Mutating a minibinder against a maltogenic amylase-like domain

The target is the maltogenic amylase-like C-terminal domain-containing protein from Thermobifida cellulosilytica.

Target sequence: MIGVRREHPAFGVGDYTELDSSNPSVLAFARRHATPEGEDVVVCVNNLSRFPQPVEVRLPAREGDVPVELTGGVAFPAVGEQALYRLTLPGYGFYWFAIRSSEVTP

Starting binder sequence: HGEEEEEEEEEEEEAVKKAFKFLDFIAKLVEKVIKDKEFRKEFKKAIKKIKKIFKKHPRLAKKVVKKFIRLLKEQPPKEALMVMYMVFINMILL

Folding the sequences together gives this model.
Amino acid sequence: MIGVRREHPAFGVGDYTELDSSNPSVLAFARRHATPEGEDVVVCVNNLSRFPQPVEVRLPAREGDVPVELTGGVAFPAVGEQALYRLTLPGYGFYWFAIRSSEVTP
Amino acid sequence: HGEEEEEEEEEEEEAVKKAFKFLDFIAKLVEKVIKDKEFRKEFKKAIKKIKKIFKKHPRLAKKVVKKFIRLLKEQPPKEALMVMYMVFINMILL
């Protein structure tokens, strides 16, 4: 097994993770990037159905973090308790969010 | 190494093998269904990039393929391929 980097454990290759989704027609995944100032998280939520679909996605975020939708640069409501996040997507629609960790403690 | 750790590695290798077989099938389906030559070329380039991602992320590969198999059962092939391409591009650009 290769790939554990000792020198800077906070600096890793960004990992892809499928996210829990309440709707089988919605595919959500995230990519995580460690930086010296914390962890950058980007999330993509995709509606695979031709019909509008609601979804609840467990975001890799802490309460109070703000998802910023990347196409328009629009801040969305802050993440609540348990990181459960409700969205409605148009048919075949998708969102890209950036979620910046607000806690960086040396 | 524990017995559980070796079992996880074998499951991950199998997931990647199954994902690659699925992506090869999709490449053949693209050739049969998509008439636009330039789009077929771009679709197959995206598949090559997705294979690299899936090799590094076997759990993601397993879950994505499962949803795509479901999509192929529920939608006409051309429509399903267009949705898959959307997801592939999102993964590559993200």

All structures here are predicted, and each outcome comes from comparing computed interfaces rather than from measurement.

With the starting binder as the template, what does V83L in helix 4 do?

Result: Predicted affinity is lower. Leucine touches target L48 and Y92 just as valine does, but binder K67 loses target L48 and binder N90 stops packing against target W96. The longer side chain may nudge its neighbours out of place.

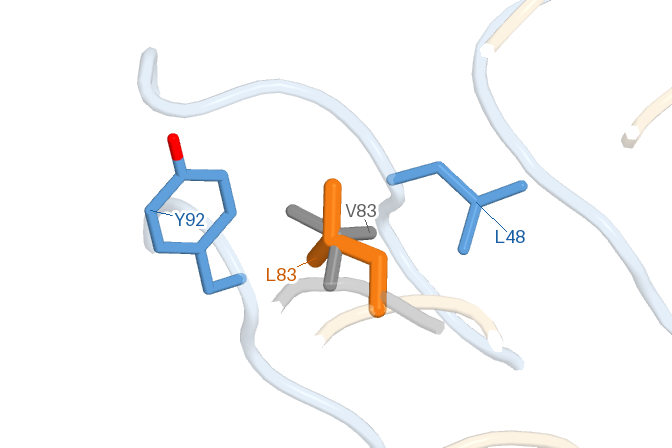
V83L beside target L48 and Y92, with the old side chain gray, the new one orange and target residues blue. In every panel, a dashed line is a polar contact in that particular model; the text goes by what most predictions agree on, which may be fewer bonds.

What happens when a binder loop receives H57E?

Result: The mutant is predicted to bind far more weakly. Histidine rests against target D15 and Y16, whereas the glutamate mutant cannot be placed reliably on the target. Repulsion from the acidic D15 is a plausible cause.

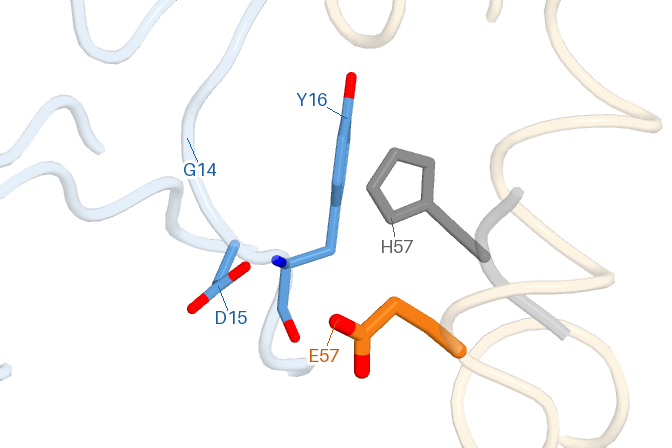
H57E with target G14, D15 and Y16.

How does the binder fare with I53F in helix 2 and L94Y at its C terminus?

Result: The modelled interface deteriorates sharply, leaving the binding position uncertain. In the template, I53 meets target Y16, and L94 lies against target F29, R31, V42 and W96. Either new ring might be too bulky, but their effects cannot be separated.

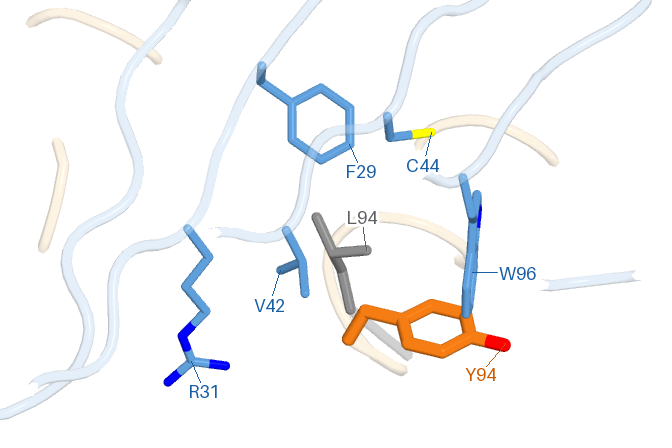
L94Y, with the mutant overlaid on the template's pose, near target F29, R31, V42 and W96.

What does L94V do on its own?

Result: Predicted affinity is about the same, and the template stays. Valine keeps leucine's partners, adds target F11, and forms backbone hydrogen bonds with target G12 and R31. These additions bring no clear benefit, suggesting that terminal contacts count for little.

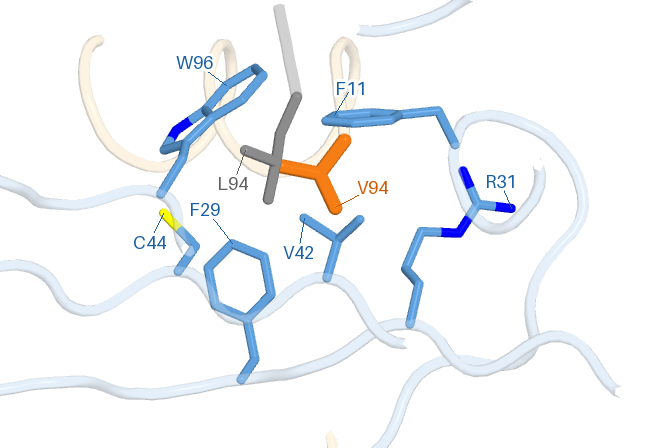
L94V among target F11, F29, R31, V42 and W96.

What is the effect of L60F in helix 3?

Result: The mutation is predicted to boost binding, and this mutant becomes the template. Leucine touches target Y16 and E18; phenylalanine also reaches T17 and F29, probably covering this partly aromatic strand surface more fully. Binder F68 and L71 gain contacts with target L27 and L48, respectively, although binder K67 and E79 lose some of theirs.

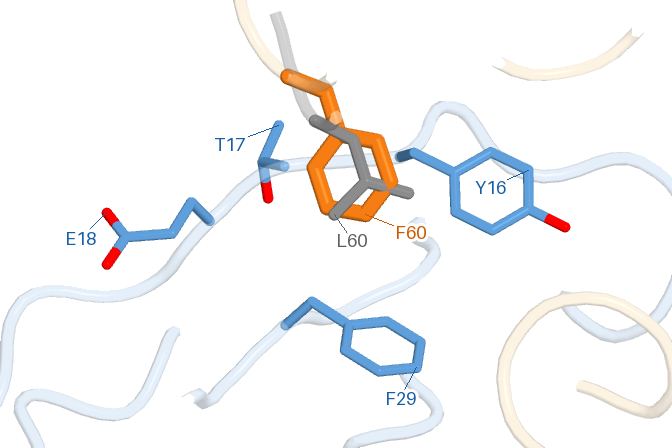
L60F with target Y16, T17, E18 and F29.

What follows from pairing V87N in helix 4 with L94R?

Result: Predicted affinity is much lower. Binder N87 adds a hydrogen bond to target N46, which valine already touches. Binder R94 makes a backbone hydrogen bond to target R31 but gives up leucine's contacts with target F11, G12, F29, V42 and W96. Burying a polar group at binder position 87 may cost more than its bond repays, though neither mutation is isolated.

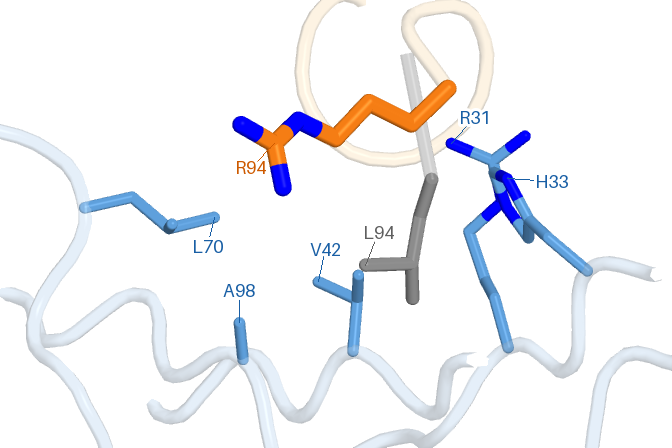
L94R, with the template overlaid on the mutant's pose, near target R31, H33 and V42.

How do N90H and M91Y, neighbours in helix 4, affect the binder?

Result: Together they are predicted to diminish binding greatly, and no dependable pose emerges. In the template, N90 hydrogen-bonds to target N46 and W96 while nestling against target C44, F94 and W96. Binder M91 touches target F29 and bonds through its backbone to target Y16. Rings may not fit this close arrangement, though either mutation could be responsible.

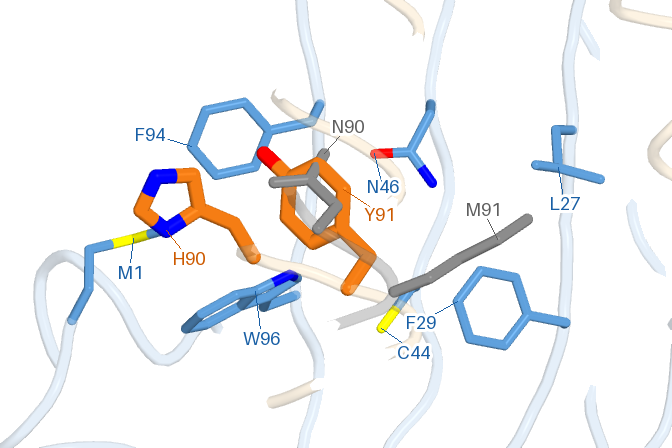
N90H and M91Y with target F29, C44, N46, F94 and W96.

What happens with K63G and L71Q, both in helix 3?

Result: The modelled interface improves, and both mutations join the template. Glycine nearly abandons the old lysine's contact with target E18, while glutamine preserves the contact with target L48. Binder K67 now forms a salt bridge with target E18 and touches P24, releasing its hydrogen bond to the target V26 backbone. Removing one lysine may free the acid for another, but the gain belongs to the pair.

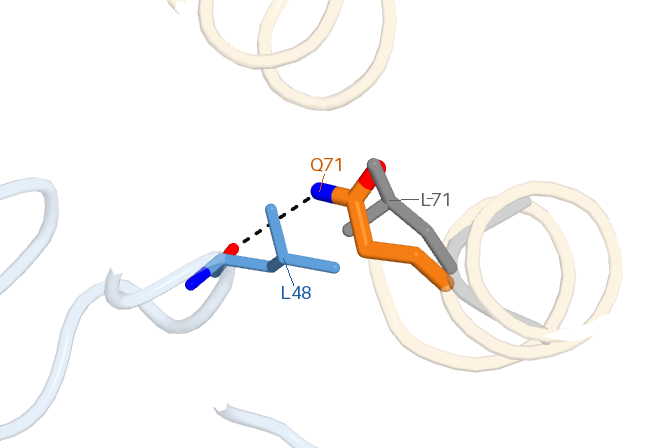
L71Q next to target L48.

What do E8Q in helix 1 and L93N in helix 4 do together?

Result: Predicted binding is essentially unchanged, so neither is kept. Binder position 8 has no lasting target contact either way. At binder position 93, asparagine still touches target W96 but lacks the backbone hydrogen bond to target R5, which seems dispensable.

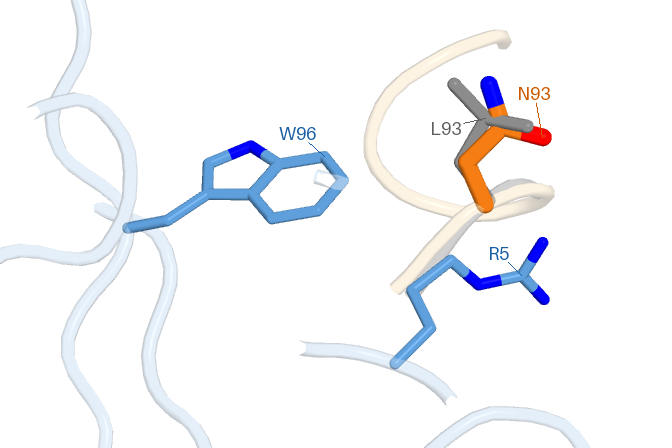
L93N with target R5 and W96.

What if L93N is combined with the reversion Q71L instead?

Result: Predicted affinity holds roughly steady, and the template is retained. Binder N93 keeps both leucine's bond to target R5 and its contact with target W96, while binder L71 only grazes target L48. This hints that glutamine is the smaller contributor to the earlier paired gain.

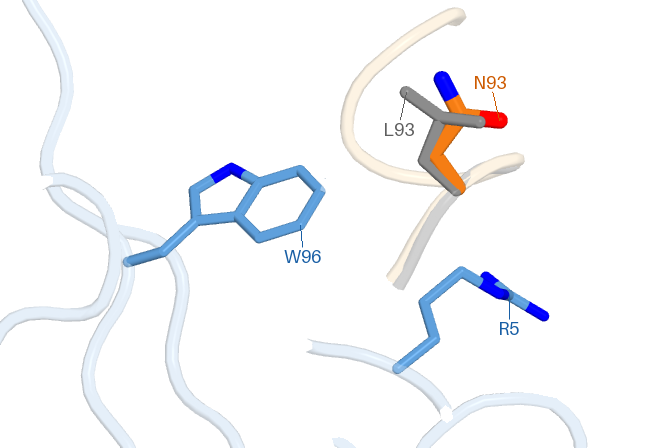
L93N in this double mutant, beside target R5 and W96.

How does the template respond to R70A in helix 3 plus L94S?

Result: The mutant is predicted to bind about as tightly and is set aside. Alanine loses arginine's contact with target P24 and hydrogen bond to target S25. Of leucine's many partners, serine retains only target W96. Both sites appear tolerant, although new contacts from binder K67 and M91 may compensate.

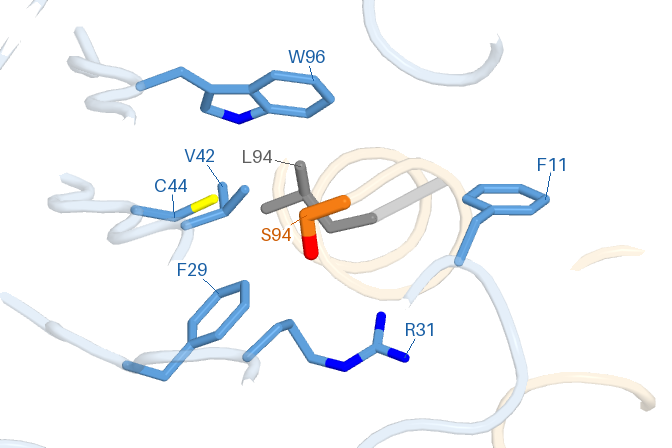
L94S among target F11, F29, R31, V42, C44 and W96.

What comes of the reversions F60L and G63K?

Result: This mutant is predicted to bind more weakly. Leucine no longer reaches target T17 or F29, and binder K63 takes over the salt bridge to target E18 from binder K67. The loss is consistent with a preference for the ring and the glycine, without showing which matters more.

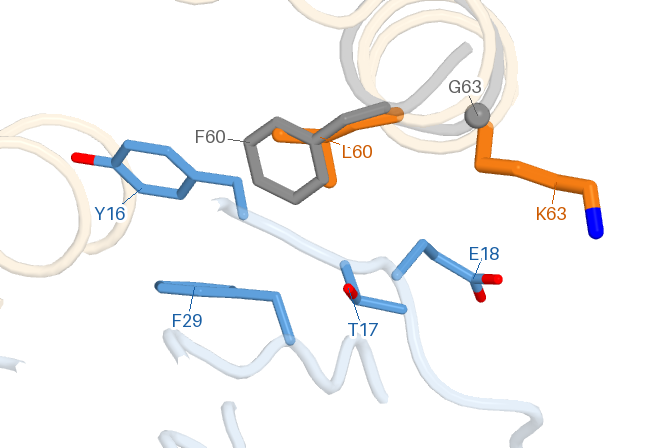
F60L and G63K with target Y16, T17, E18 and F29.

What is the effect of Q71E together with I92H in helix 4?

Result: The modelled interface deteriorates. Glutamate stays against target L48 and adds a hydrogen bond to target S25, while binder position 92 makes no consistent target contact before or after. The contacts do not explain this decline.

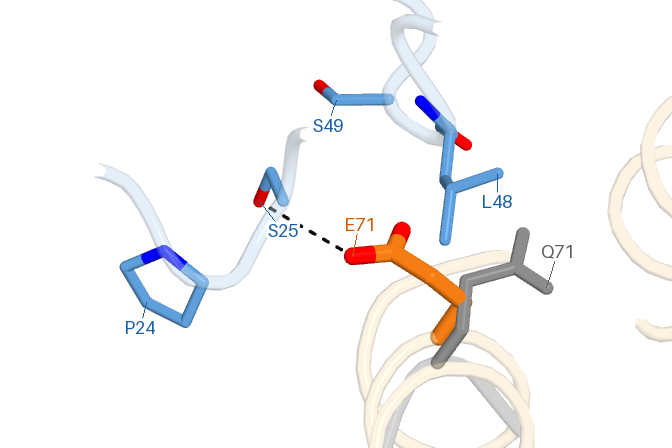
Q71E near target P24, S25, L48 and S49.

How does a mutant carrying V87L and L94Q compare?

Result: Its predicted affinity is lower. Binder L87 reaches target F29 as well as N46, while binder Q94 loses target F11, G12 and C44. Binder F60, M86 and N90 also lose packing against target T17, Y92 and F94, respectively. Since the binder's terminus accepts valine and serine, crowding at position 87 is the likelier cause, though unproven.

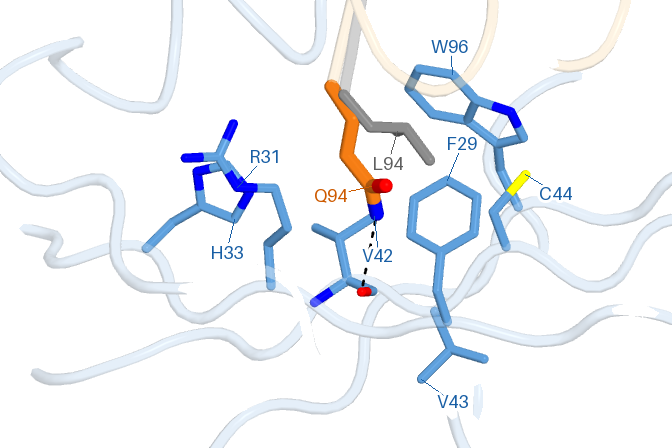
L94Q with target F29, R31, V42, C44 and W96.

What happens when R70Y accompanies L94E?

Result: Predicted affinity hardly moves, and the template stands. Tyrosine keeps the contact with target P24, and the hydrogen bond to target S25 passes to binder Q71. Glutamate sheds leucine's packing and merely brushes target F11, G12 and R31, again suggesting a forgiving terminus.

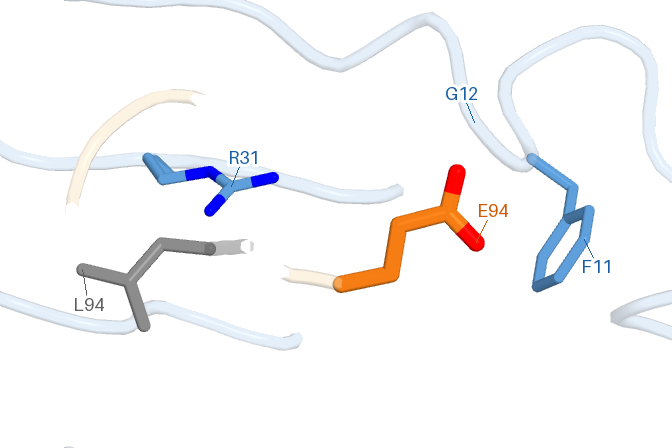
L94E, with the template overlaid on the mutant's pose, near target F11, G12 and R31.

What does G63L do alone?

Result: It is predicted to diminish binding. Leucine presses against target E18, which glycine scarcely reaches, while binder F60 loses target T17 and binder K67 loses target P24. As with lysine, a large side chain here may keep its neighbours from settling.

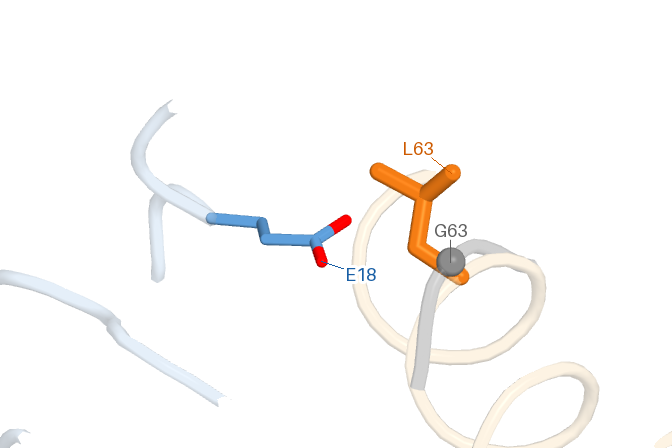
G63L beside target E18.

The best design overall carries L60F, K63G and L71Q. Its interface is modelled with confidence, and its predicted affinity is far higher than that of the starting binder.

Final binder sequence: HGEEEEEEEEEEEEAVKKAFKFLDFIAKLVEKVIKDKEFRKEFKKAIKKIKKIFKKHPRFAKGVVKKFIRQLKEQPPKEALMVMYMVFINMILL

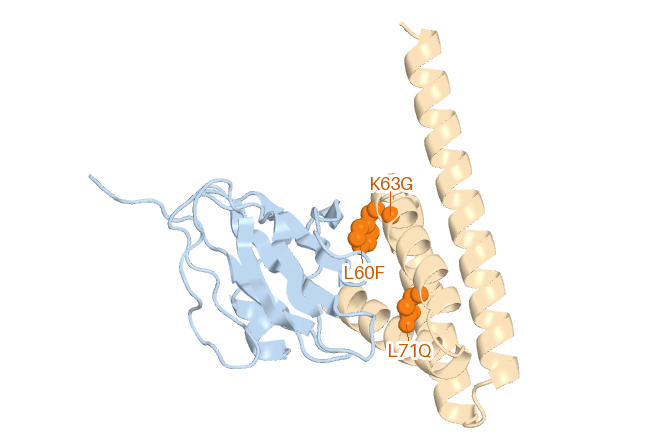
The final complex, with the target pale blue, the binder pale orange and side chains that differ from the start as orange spheres.

The predictions favor a binder that lays helices 3 and 4 across the target's largely hydrophobic strands and adjoining loops. In helix 3, they prefer phenylalanine at position 60, against target Y16 and F29, and glycine over a large side chain at 63, with binder K67 paired to target E18. In helix 4, they favor compact valine at 83, against target L48 and Y92, and probably at 87. Binder N90 supplies a small amide for hydrogen bonds to target N46 and W96, and binder M91 a flexible nonpolar chain for target F29, although these two are only tested together.

The predictions argue against an acid at binder position 57, beside target D15, and extra bulk at binder positions 63 and 83. Paired mutations also warn, less specifically, against rings at 53, 90 and 91, a polar or larger residue at 87, and Q71E with I92H. Binder positions 70, 93 and 94 accept several substitutions with little predicted effect, so a residue with many contacts does not necessarily carry the interface.